# Sequence edits to a nanobody against a carrier domain-containing protein

The target is a carrier domain-containing protein from an unclassified Candidatus Omnitrophota bacterium.

Target sequence: MEKKLKFIIANCCQIEPSVVGGDAGINATPNWDSFGHLQIMVCVEQEFGVVLDTKTIAQLTSYKDILKYLKTGKKKNGK

Starting nanobody, the first baseline: DVQLQASGGGSVQAGGSLRLSCVASQNVNDNYAMGWYRQVPGSQRERVALIGSGRTAYAGSVEGRFTISRDNAKNSIYLQMNNLKPEDSAVYYCRANRLGSYWGQGTQVTVSS

Modelled complex:
Amino acid sequence: MEKKLKFIIANCCQIEPSVVGGDAGINATPNWDSFGHLQIMVCVEQEFGVVLDTKTIAQLTSYKDILKYLKTGKKKNGK
Amino acid sequence: DVQLQASGGGSVQAGGSLRLSCVASQNVNDNYAMGWYRQVPGSQRERVALIGSGRTAYAGSVEGRFTISRDNAKNSIYLQMNNLKPEDSAVYYCRANRLGSYWGQGTQVTVSS
């Protein structure tokens, strides 16, 4: 899960996976702006089989938040 | 592997319009984030437009002038470019990404004043 998520972020932001630290997030990681964030969210939906609404997308602004959501929120993604 | 083929580039005067097309192999559908990028010699590829999961995003420099769309039945995305400016001249690339990414060969757009 963690390795796959870091790879998604790195690829969307056009950086190396090893550069994706635990503090990665919107406006803290190169190219992780609104465009990059939408790209990351689309890829997360597809790779992890989750459905993210607009409110959730706006809240999942960091690697840590996304990872926490994927570990705990998968059972609630139907809302 | 995913293969992408971009087309529709050409030469146009400022104020004109072009429509780019990108056809993907049968293994690419709405399960990929699809997008358009552009590059001028000596620069990195610049993000232009993205479509995925019913959502779109645009670079500020093209918002209101360019429209990305998708036709899942044809495994295709399009970029409608209106009110073209000389600054839009570049090689345009389509991209499909999910875990990794795949790039098409570029199509040249040249806008003359």

Every structure and outcome below is computed, not measured: the effect of each sequence change is inferred from how a structure prediction model rates the interface. Residue numbers run sequentially along each chain as shown, not by an antibody numbering scheme.

## Round 1: G to L at 52, G to D at 100, S to T at 101

This round combines G to L at position 52 in CDR2 with G to D at position 100 and S to T at position 101, both in CDR3. The variant underperforms the baseline by a wide margin in silico, and the model settles on no reliable pose for it. In the baseline, the binder's G52 lightly touches target V42, G100 makes a backbone hydrogen bond to target N11, and S101 grazes N11. A likely factor is bulk at position 52, where leucine brings a side chain that glycine lacks, but the three edits are not separated. The baseline stays.

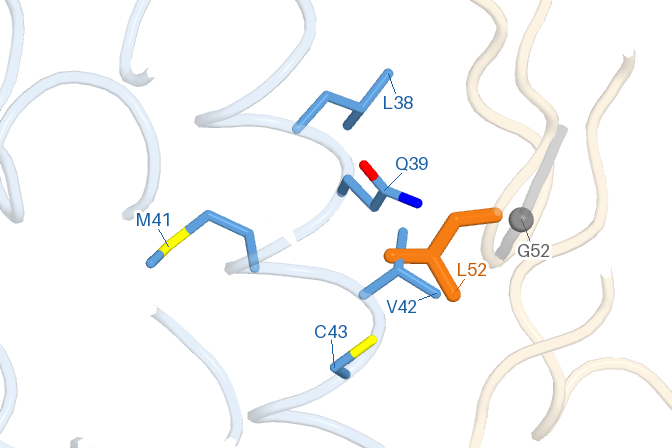
Close-up of G to L at position 52, with the old side chain in gray, the new one in orange and target residues L38, Q39, M41, V42 and C43 in blue; the variant is laid onto the earlier design's pose. Here and below, any dashes link polar atoms that lie close in one sampled model; the text goes by what most predictions agree on, which may be fewer bonds.

## Round 2: A to V at 33, G to R at 52

The edits are A to V at position 33 in CDR1 and G to R at position 52 in CDR2. Again the result underperforms by a wide margin in silico, without a dependable pose. Both original residues sit near target V42: the binder's A33 rests against it and G52 just reaches it. Each replacement is larger, so crowding around V42 is a plausible reason, though the pair does not show which edit matters more. Neither is kept.

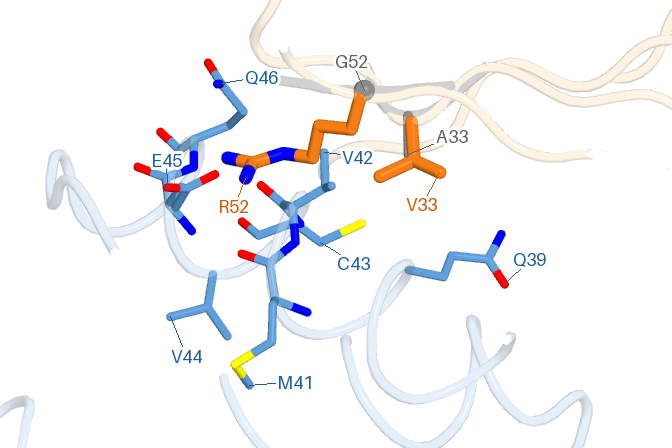
Close-up of A to V at position 33 and G to R at position 52, laid onto the earlier design's pose, with target residues Q39, M41, V42, C43, V44, E45 and Q46.

## Round 3: A to L at 57, L to V at 99

Here A to L at position 57 in CDR2 joins L to V at position 99 in CDR3. In silico the variant performs on par with the baseline, which therefore stays. The binder's L57 keeps the contact with target F35 and adds L38. V99 keeps K4, I8 and E47 but gives up F7, while gaining a backbone hydrogen bond to N11. Elsewhere, R55 loses its contact with I57 and N97 its hydrogen bond to Q39, while S53 gains contact with V42 and Y32 a backbone hydrogen bond to Q46. The gains and losses may simply offset each other.

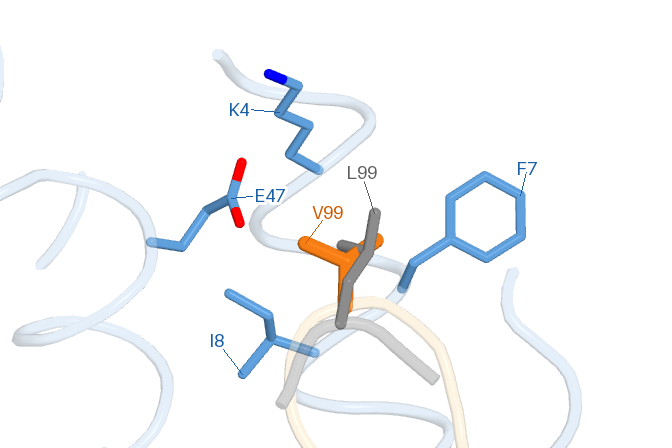
Close-up of L to V at position 99, with target residues K4, F7, I8 and E47.

## Round 4: D to L at 30, L to V at 99, S to L at 101

D to L at position 30 in CDR1 is combined with L to V at position 99 and S to L at position 101 in CDR3. This set underperforms in silico, and its pose is unreliable. The baseline's L99 sits against target K4, F7, I8 and E47, while D30 and S101 make only slight contact with Q46 and N11 respectively. Two polar residues at the edge of the contact become greasy, which may suit these polar neighbors poorly. The edits are dropped.

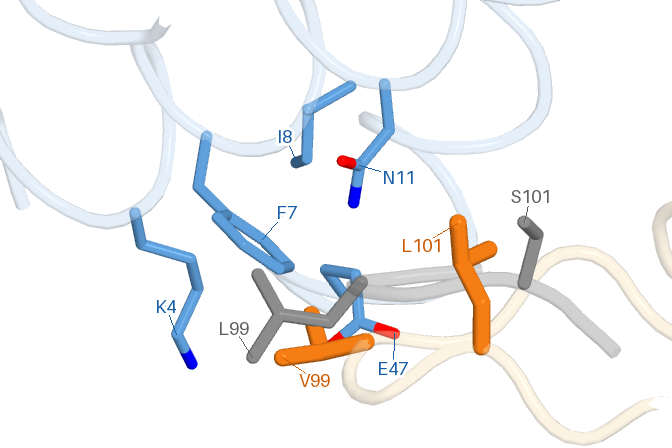
Close-up of L to V at position 99 and S to L at position 101, with target residues K4, F7, I8, N11 and E47.

## Round 5: T to I at 56, A to E at 57

Two neighbors in CDR2 change: T to I at position 56 and A to E at position 57. The variant underperforms the baseline in silico, and no trustworthy pose emerges. Before the edits, the binder's T56 skims target L38 and A57 lies against F35. Glutamate puts a negative charge where a small nonpolar residue faced an aromatic ring, a probable mismatch, although the effect of I56 is not isolated. The baseline is unchanged.

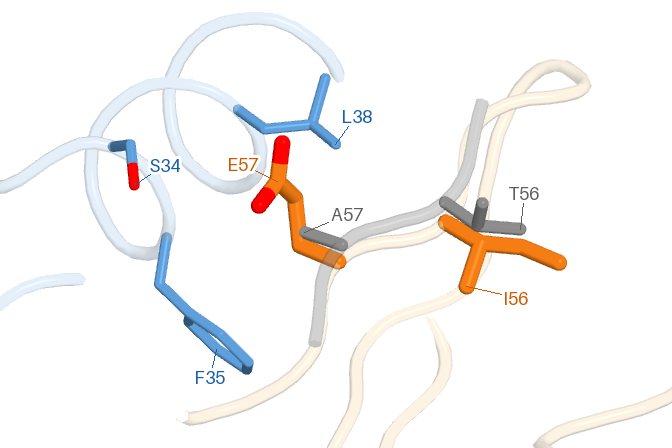
Close-up of T to I at position 56 and A to E at position 57, with target residues S34, F35 and L38.

## Round 6: T to I at 56, A to T at 57, G to D at 100

T to I at position 56 returns, now with A to T at position 57 and G to D at position 100. This combination neither outperforms nor underperforms the baseline in silico, so nothing is carried forward. The binder's T57 keeps target F35 and also reaches L38, whereas I56 makes no steady contact. D100 loses the backbone hydrogen bond to N11 and only brushes that residue. N97 also loses its hydrogen bond to Q39, while S53 gains contact with V42. Threonine is still small, which may be why position 57 accommodates it.

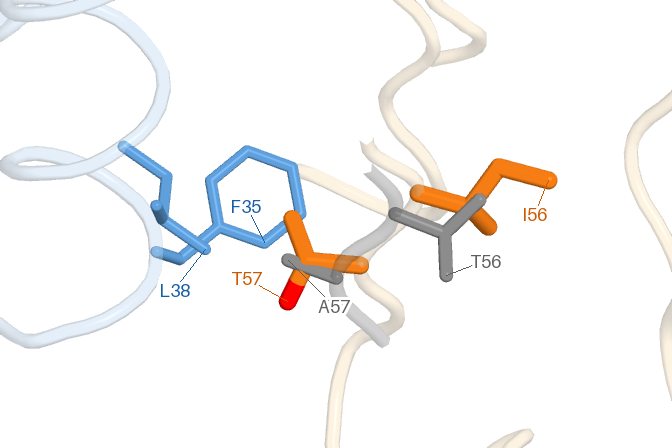
Close-up of T to I at position 56 and A to T at position 57, with target residues F35 and L38.

## Round 7: R to S at 95, N to Y at 97

The edits are R to S at position 95 and N to Y at position 97, both in CDR3. Together they underperform in silico, and the predicted pose is not dependable. In the baseline, the side chain of the binder's R95 hydrogen-bonds to the backbone of target N11, and N97 hydrogen-bonds to Q39. Serine is much shorter than arginine and probably cannot span the same distance; how much Y97 contributes is unknown. The baseline holds.

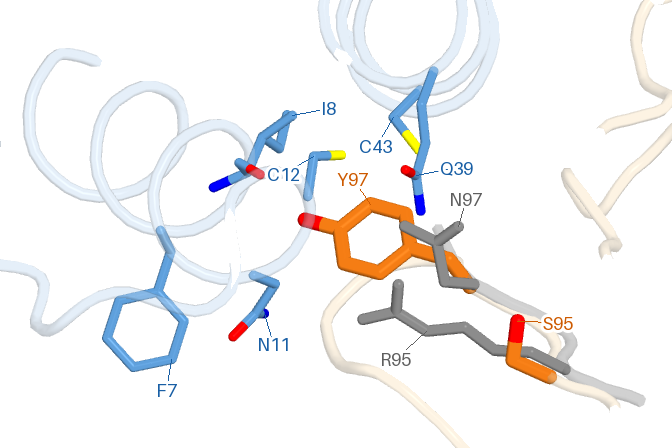
Close-up of R to S at position 95 and N to Y at position 97, with target residues F7, I8, N11, C12, Q39 and C43.

## Round 8: N to K at 31, R to Y at 55

N to K at position 31 in CDR1 is paired with R to Y at position 55 in CDR2. The pair underperforms in silico, with no pose to rely on. The binder's N31 merely grazes target Q46, but R55 does a great deal: it lies along L38 and I57, forms a salt bridge with E45, and hydrogen-bonds to the backbone of L52. Tyrosine carries no positive charge to pair with E45, a likely cost. The edits are not retained.

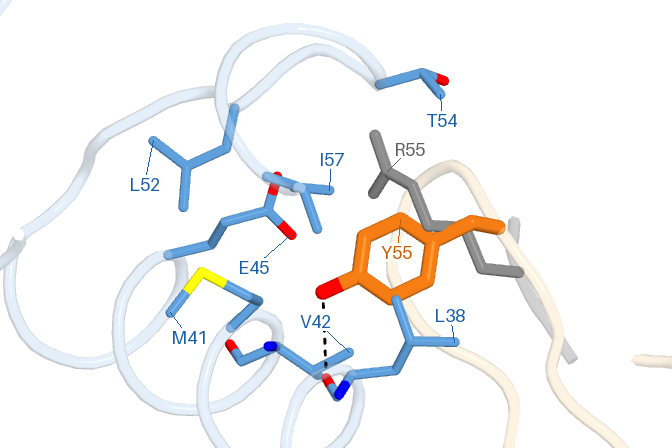
Close-up of R to Y at position 55, with target residues L38, M41, V42, E45, L52, T54 and I57.

## Round 9: T to I at 56, G to Y at 100

T to I at position 56 in CDR2 appears with G to Y at position 100 in CDR3. This variant outperforms the baseline in silico and replaces it, so I56 and Y100 are carried forward. The direct contacts hardly account for the gain. The binder's I56 has no steady partner, and Y100 gives up the backbone hydrogen bond to target N11 for a light touch on the same residue. Elsewhere, S53 gains contact with V42. The benefit belongs to the pair, since neither edit is tested alone.

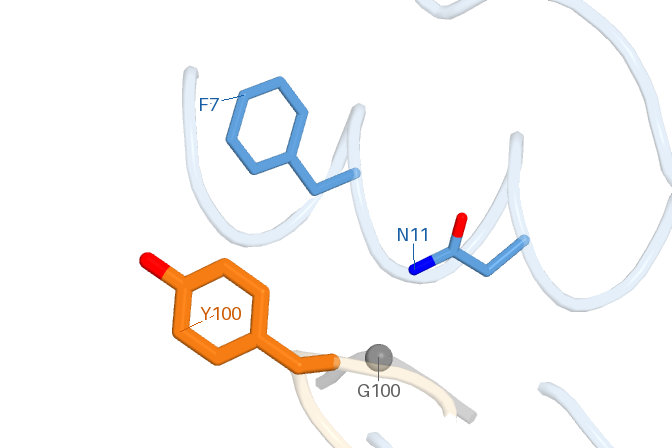
Close-up of G to Y at position 100, with target residues F7 and N11.

## Round 10: N to V at 29, A to L at 57, R to G at 98

Three loops change: N to V at position 29 in CDR1, A to L at position 57 in CDR2 and R to G at position 98 in CDR3. The outcome underperforms the new baseline in silico. The binder's R98 forms a salt bridge with target E47, lies against Q46 and E47, and hydrogen-bonds to the backbone of Q46; G98 only skims I8, N11 and C43. Losing that charged side chain is the most visible cost. L57 keeps F35 and adds L38, but L50 loses L38, and position 29 has no steady contact either way. The baseline stays.

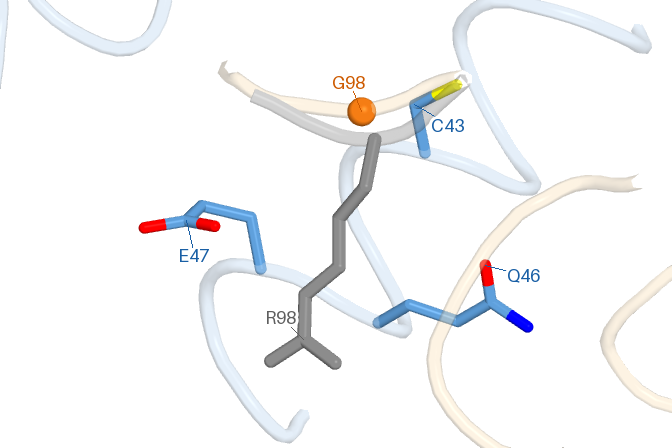
Close-up of R to G at position 98, with target residues C43, Q46 and E47.

## Round 11: D to H at 30, N to L at 31, Y to W at 32

Three consecutive CDR1 residues change: D to H at position 30, N to L at position 31 and Y to W at position 32. In silico the variant underperforms. The binder's W32 now rests on target Q46, where Y32 touched V42 and Q46 lightly, while L31 still grazes Q46 and H30 has no steady contact. Away from the edits, R45 loses a backbone hydrogen bond to Q14, N97 its contact with C43, and L99 its contact with K4. Bulkier tryptophan may shift the binder slightly. None of the edits is kept.

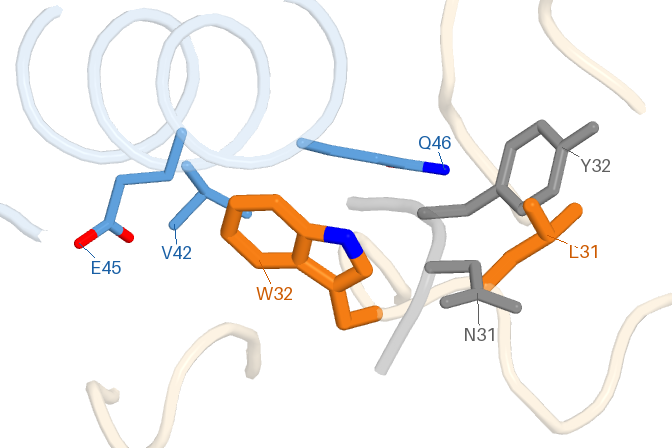
Close-up of N to L at position 31 and Y to W at position 32, with target residues V42, E45 and Q46.

## Round 12: D to L at 30, Y to W at 32, R to D at 95

D to L at position 30 and Y to W at position 32 in CDR1 accompany R to D at position 95 in CDR3. The combination underperforms by a wide margin in silico and has no reliable pose. In the baseline, the binder's D30 and Y32 make only light contacts, but the R95 side chain hydrogen-bonds to the backbone of target N11. Aspartate is shorter and reverses the charge, so that link is probably lost. The three effects remain entangled, and the baseline is retained.

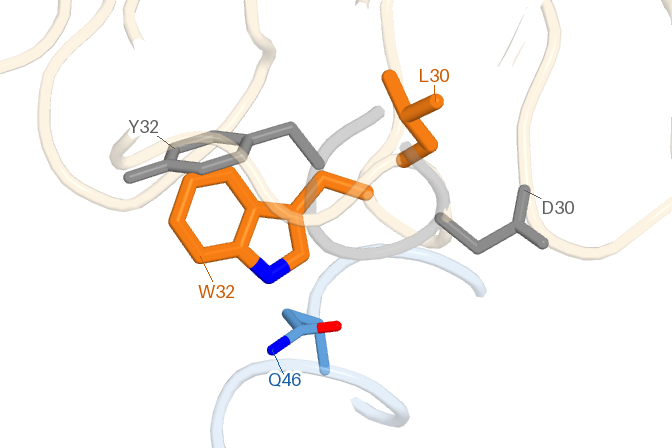
Close-up of D to L at position 30 and Y to W at position 32, with target residue Q46.

## Round 13: G to M at 52, R to K at 55

Within CDR2, G to M at position 52 is joined by R to K at position 55. The pair underperforms by a wide margin in silico, without a trustworthy pose. Lysine keeps the positive charge that the binder's R55 offers target E45, so charge alone does not explain the drop. Methionine, by contrast, puts a long side chain where G52 just touches V42, and crowding there is a reasonable suspicion. Both edits are set aside.

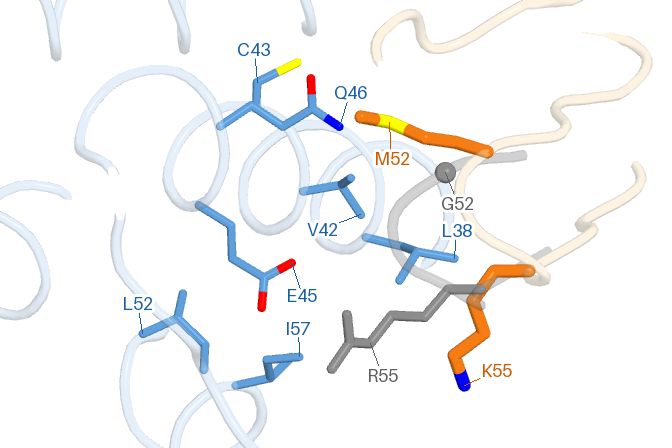
Close-up of G to M at position 52 and R to K at position 55, with target residues L38, V42, C43, E45, Q46, L52 and I57.

## Round 14: G to M at 52, L to I at 99, Y to N at 100

G to M at position 52 is now combined with L to I at position 99 and Y to N at position 100 in CDR3. Once more the variant underperforms by a wide margin in silico, with its pose unresolved. In the baseline, the binder's L99 rests against target K4, F7 and E47 and makes a backbone hydrogen bond to N11, which Y100 touches lightly. Asparagine removes the aromatic ring at position 100, but M52 may equally be responsible. The baseline does not move.

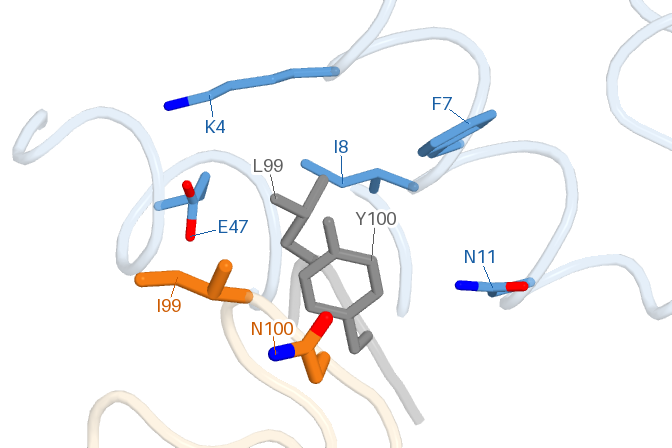
Close-up of L to I at position 99 and Y to N at position 100, laid onto the earlier design's pose, with target residues K4, F7, I8, N11 and E47.

## Round 15: G to V at 52, S to I at 53, Y to S at 58

Three CDR2 edits come together: G to V at position 52, S to I at position 53 and Y to S at position 58. They underperform by a wide margin in silico, and the pose cannot be trusted. The baseline's S53 sits against target V42 and hydrogen-bonds to E45 and Q46, while Y58 just meets F35. Isoleucine's side chain cannot form hydrogen bonds, a probable loss, although V52 and S58 may contribute. All three are discarded.

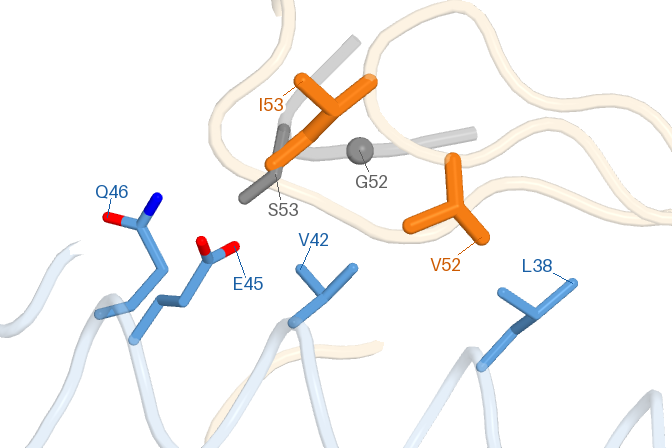
Close-up of G to V at position 52 and S to I at position 53, with target residues L38, V42, E45 and Q46.

## Round 16: Y to H at 32, L to Y at 99

Y to H at position 32 in CDR1 is paired with L to Y at position 99 in CDR3. The pair outperforms the baseline in silico, and both edits are carried forward. Yet the contacts at position 99 are the same before and after: target K4, F7 and E47, plus the backbone hydrogen bond to N11. The binder's H32 keeps a light touch on Q46 and drops V42. The one gain elsewhere is Y37 meeting Q14, which is too little to explain the result with confidence.

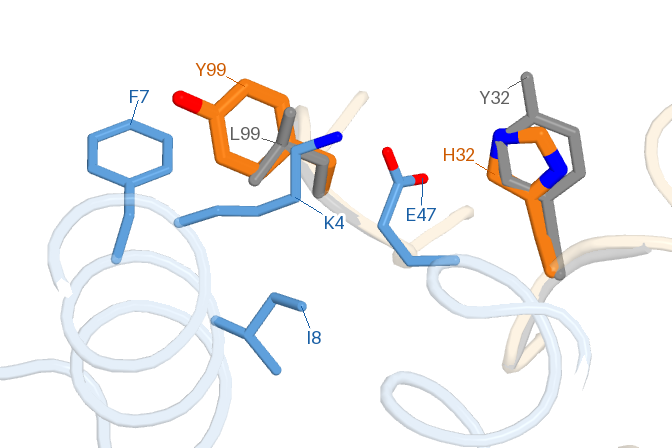
Close-up of Y to H at position 32 and L to Y at position 99, with target residues K4, F7, I8 and E47.

## Round 17: N to I at 29, N to S at 31, Y to L at 99

N to I at position 29 and N to S at position 31 in CDR1 join Y to L at position 99, which restores the starting residue there. This variant outperforms the baseline in silico, so I29, S31 and L99 enter the new one. The binder's L99 keeps every contact Y99 had, S31 still grazes target Q46, and I29 has no steady contact. What changes is next door: Y100 now lies against F7. Contact between two aromatic residues may help, but the gain cannot be assigned to a single edit.

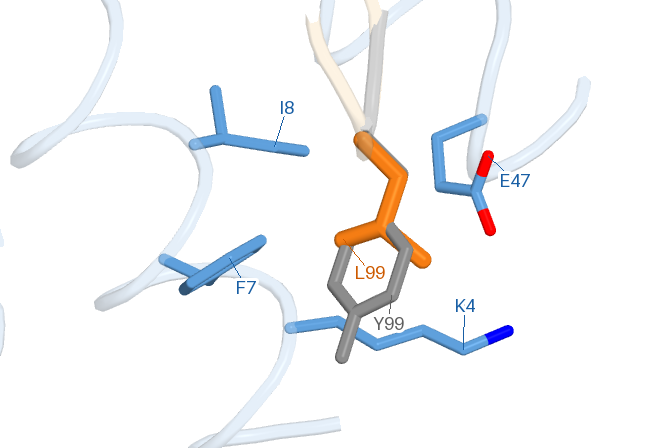
Close-up of Y to L at position 99, with target residues K4, F7, I8 and E47.

## Round 18: A to T at 33, S to R at 53

The edits are A to T at position 33 in CDR1 and S to R at position 53 in CDR2. Despite several new contacts, the variant underperforms by a wide margin in silico. The binder's T33 hydrogen-bonds to target Q46 through both backbone and side chain but leaves V42. R53 lies against V42, E45 and Q46 without the hydrogen bonds S53 made to the latter two. H32 and R55 gain contacts, while L50 loses L38 and N97 loses its hydrogen bond to Q39. The larger side chains may disturb a close fit. The baseline stays.

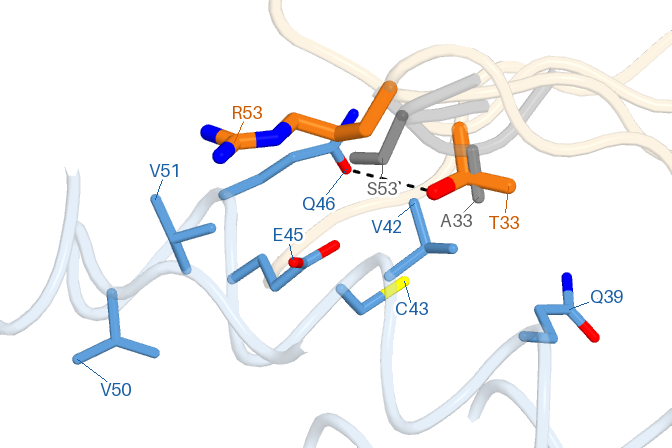
Close-up of A to T at position 33 and S to R at position 53, with target residues Q39, V42, C43, E45, Q46, V50 and V51.

## Round 19: I to F at 29, N to G at 97

I to F at position 29 in CDR1 is combined with N to G at position 97 in CDR3. The result underperforms by a wide margin in silico. Position 29 has no steady contact in either version. The binder's G97 lacks a side chain to hydrogen-bond with target Q39 and only skims C43 and Q46. R95 and R98 also lose their side-chain hydrogen bonds to the backbones of N11 and Q46. New backbone hydrogen bonds from H32 and A33 to Q46 do not compensate. Neither edit is kept.

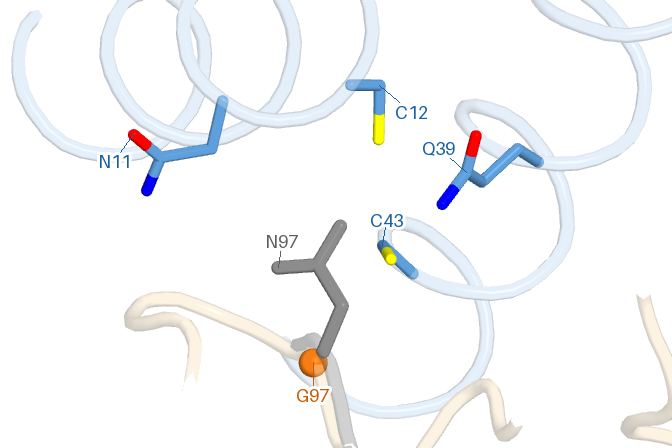
Close-up of N to G at position 97, with target residues N11, C12, Q39 and C43.

## The best design

The round 17 variant is the overall best and outperforms the starting nanobody by a wide margin in silico. It differs from the start by I29, S31, H32, I56 and Y100; position 99 is leucine again.

Best design: DVQLQASGGGSVQAGGSLRLSCVASQNVIDSHAMGWYRQVPGSQRERVALIGSGRIAYAGSVEGRFTISRDNAKNSIYLQMNNLKPEDSAVYYCRANRLYSYWGQGTQVTVSS

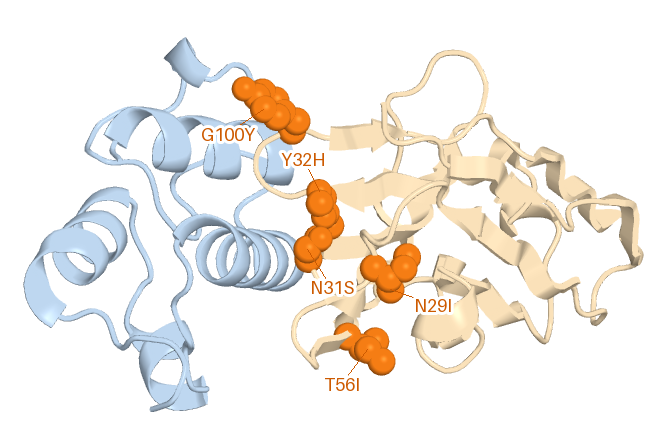
The whole final complex, with the target in pale blue, the binder in pale orange and the side chains that differ from the start as orange spheres.

## What this target wants from a binder

The predictions favor a binder that sets arginines around the target's acidic residues and small or nonpolar side chains against its greasy patches. In the best design, the binder's R47, R55 and R98 pair with target D33, E45 and E47. R47 is never varied; replacing R55 or R98 always coincides with a worse result, even with lysine at 55, though always alongside other edits. R95 and N97, which reach N11 and Q39, also look worth keeping, but rounds 3 and 6 hold level without the N97 hydrogen bond.

Near target V42, the predictions favor compactness: glycine at 52, alanine at 33 and serine at 53. Each of the four larger residues tried at 52 belongs to a variant that falls far behind. Position 57 faces F35 and tolerates leucine or threonine in some combinations, while the one variant with glutamate there does worse.

Leucine suits position 99, beside K4, F7 and E47; tyrosine and valine also appear in variants that hold level or improve. Tyrosine at 100 is favored, next to F7. In CDR1, histidine at 32 and serine at 31 accompany gains, while tryptophan at 32 appears only in weaker variants. Isoleucine at 29 and 56 comes with gains but has no steady contact, so its role remains open.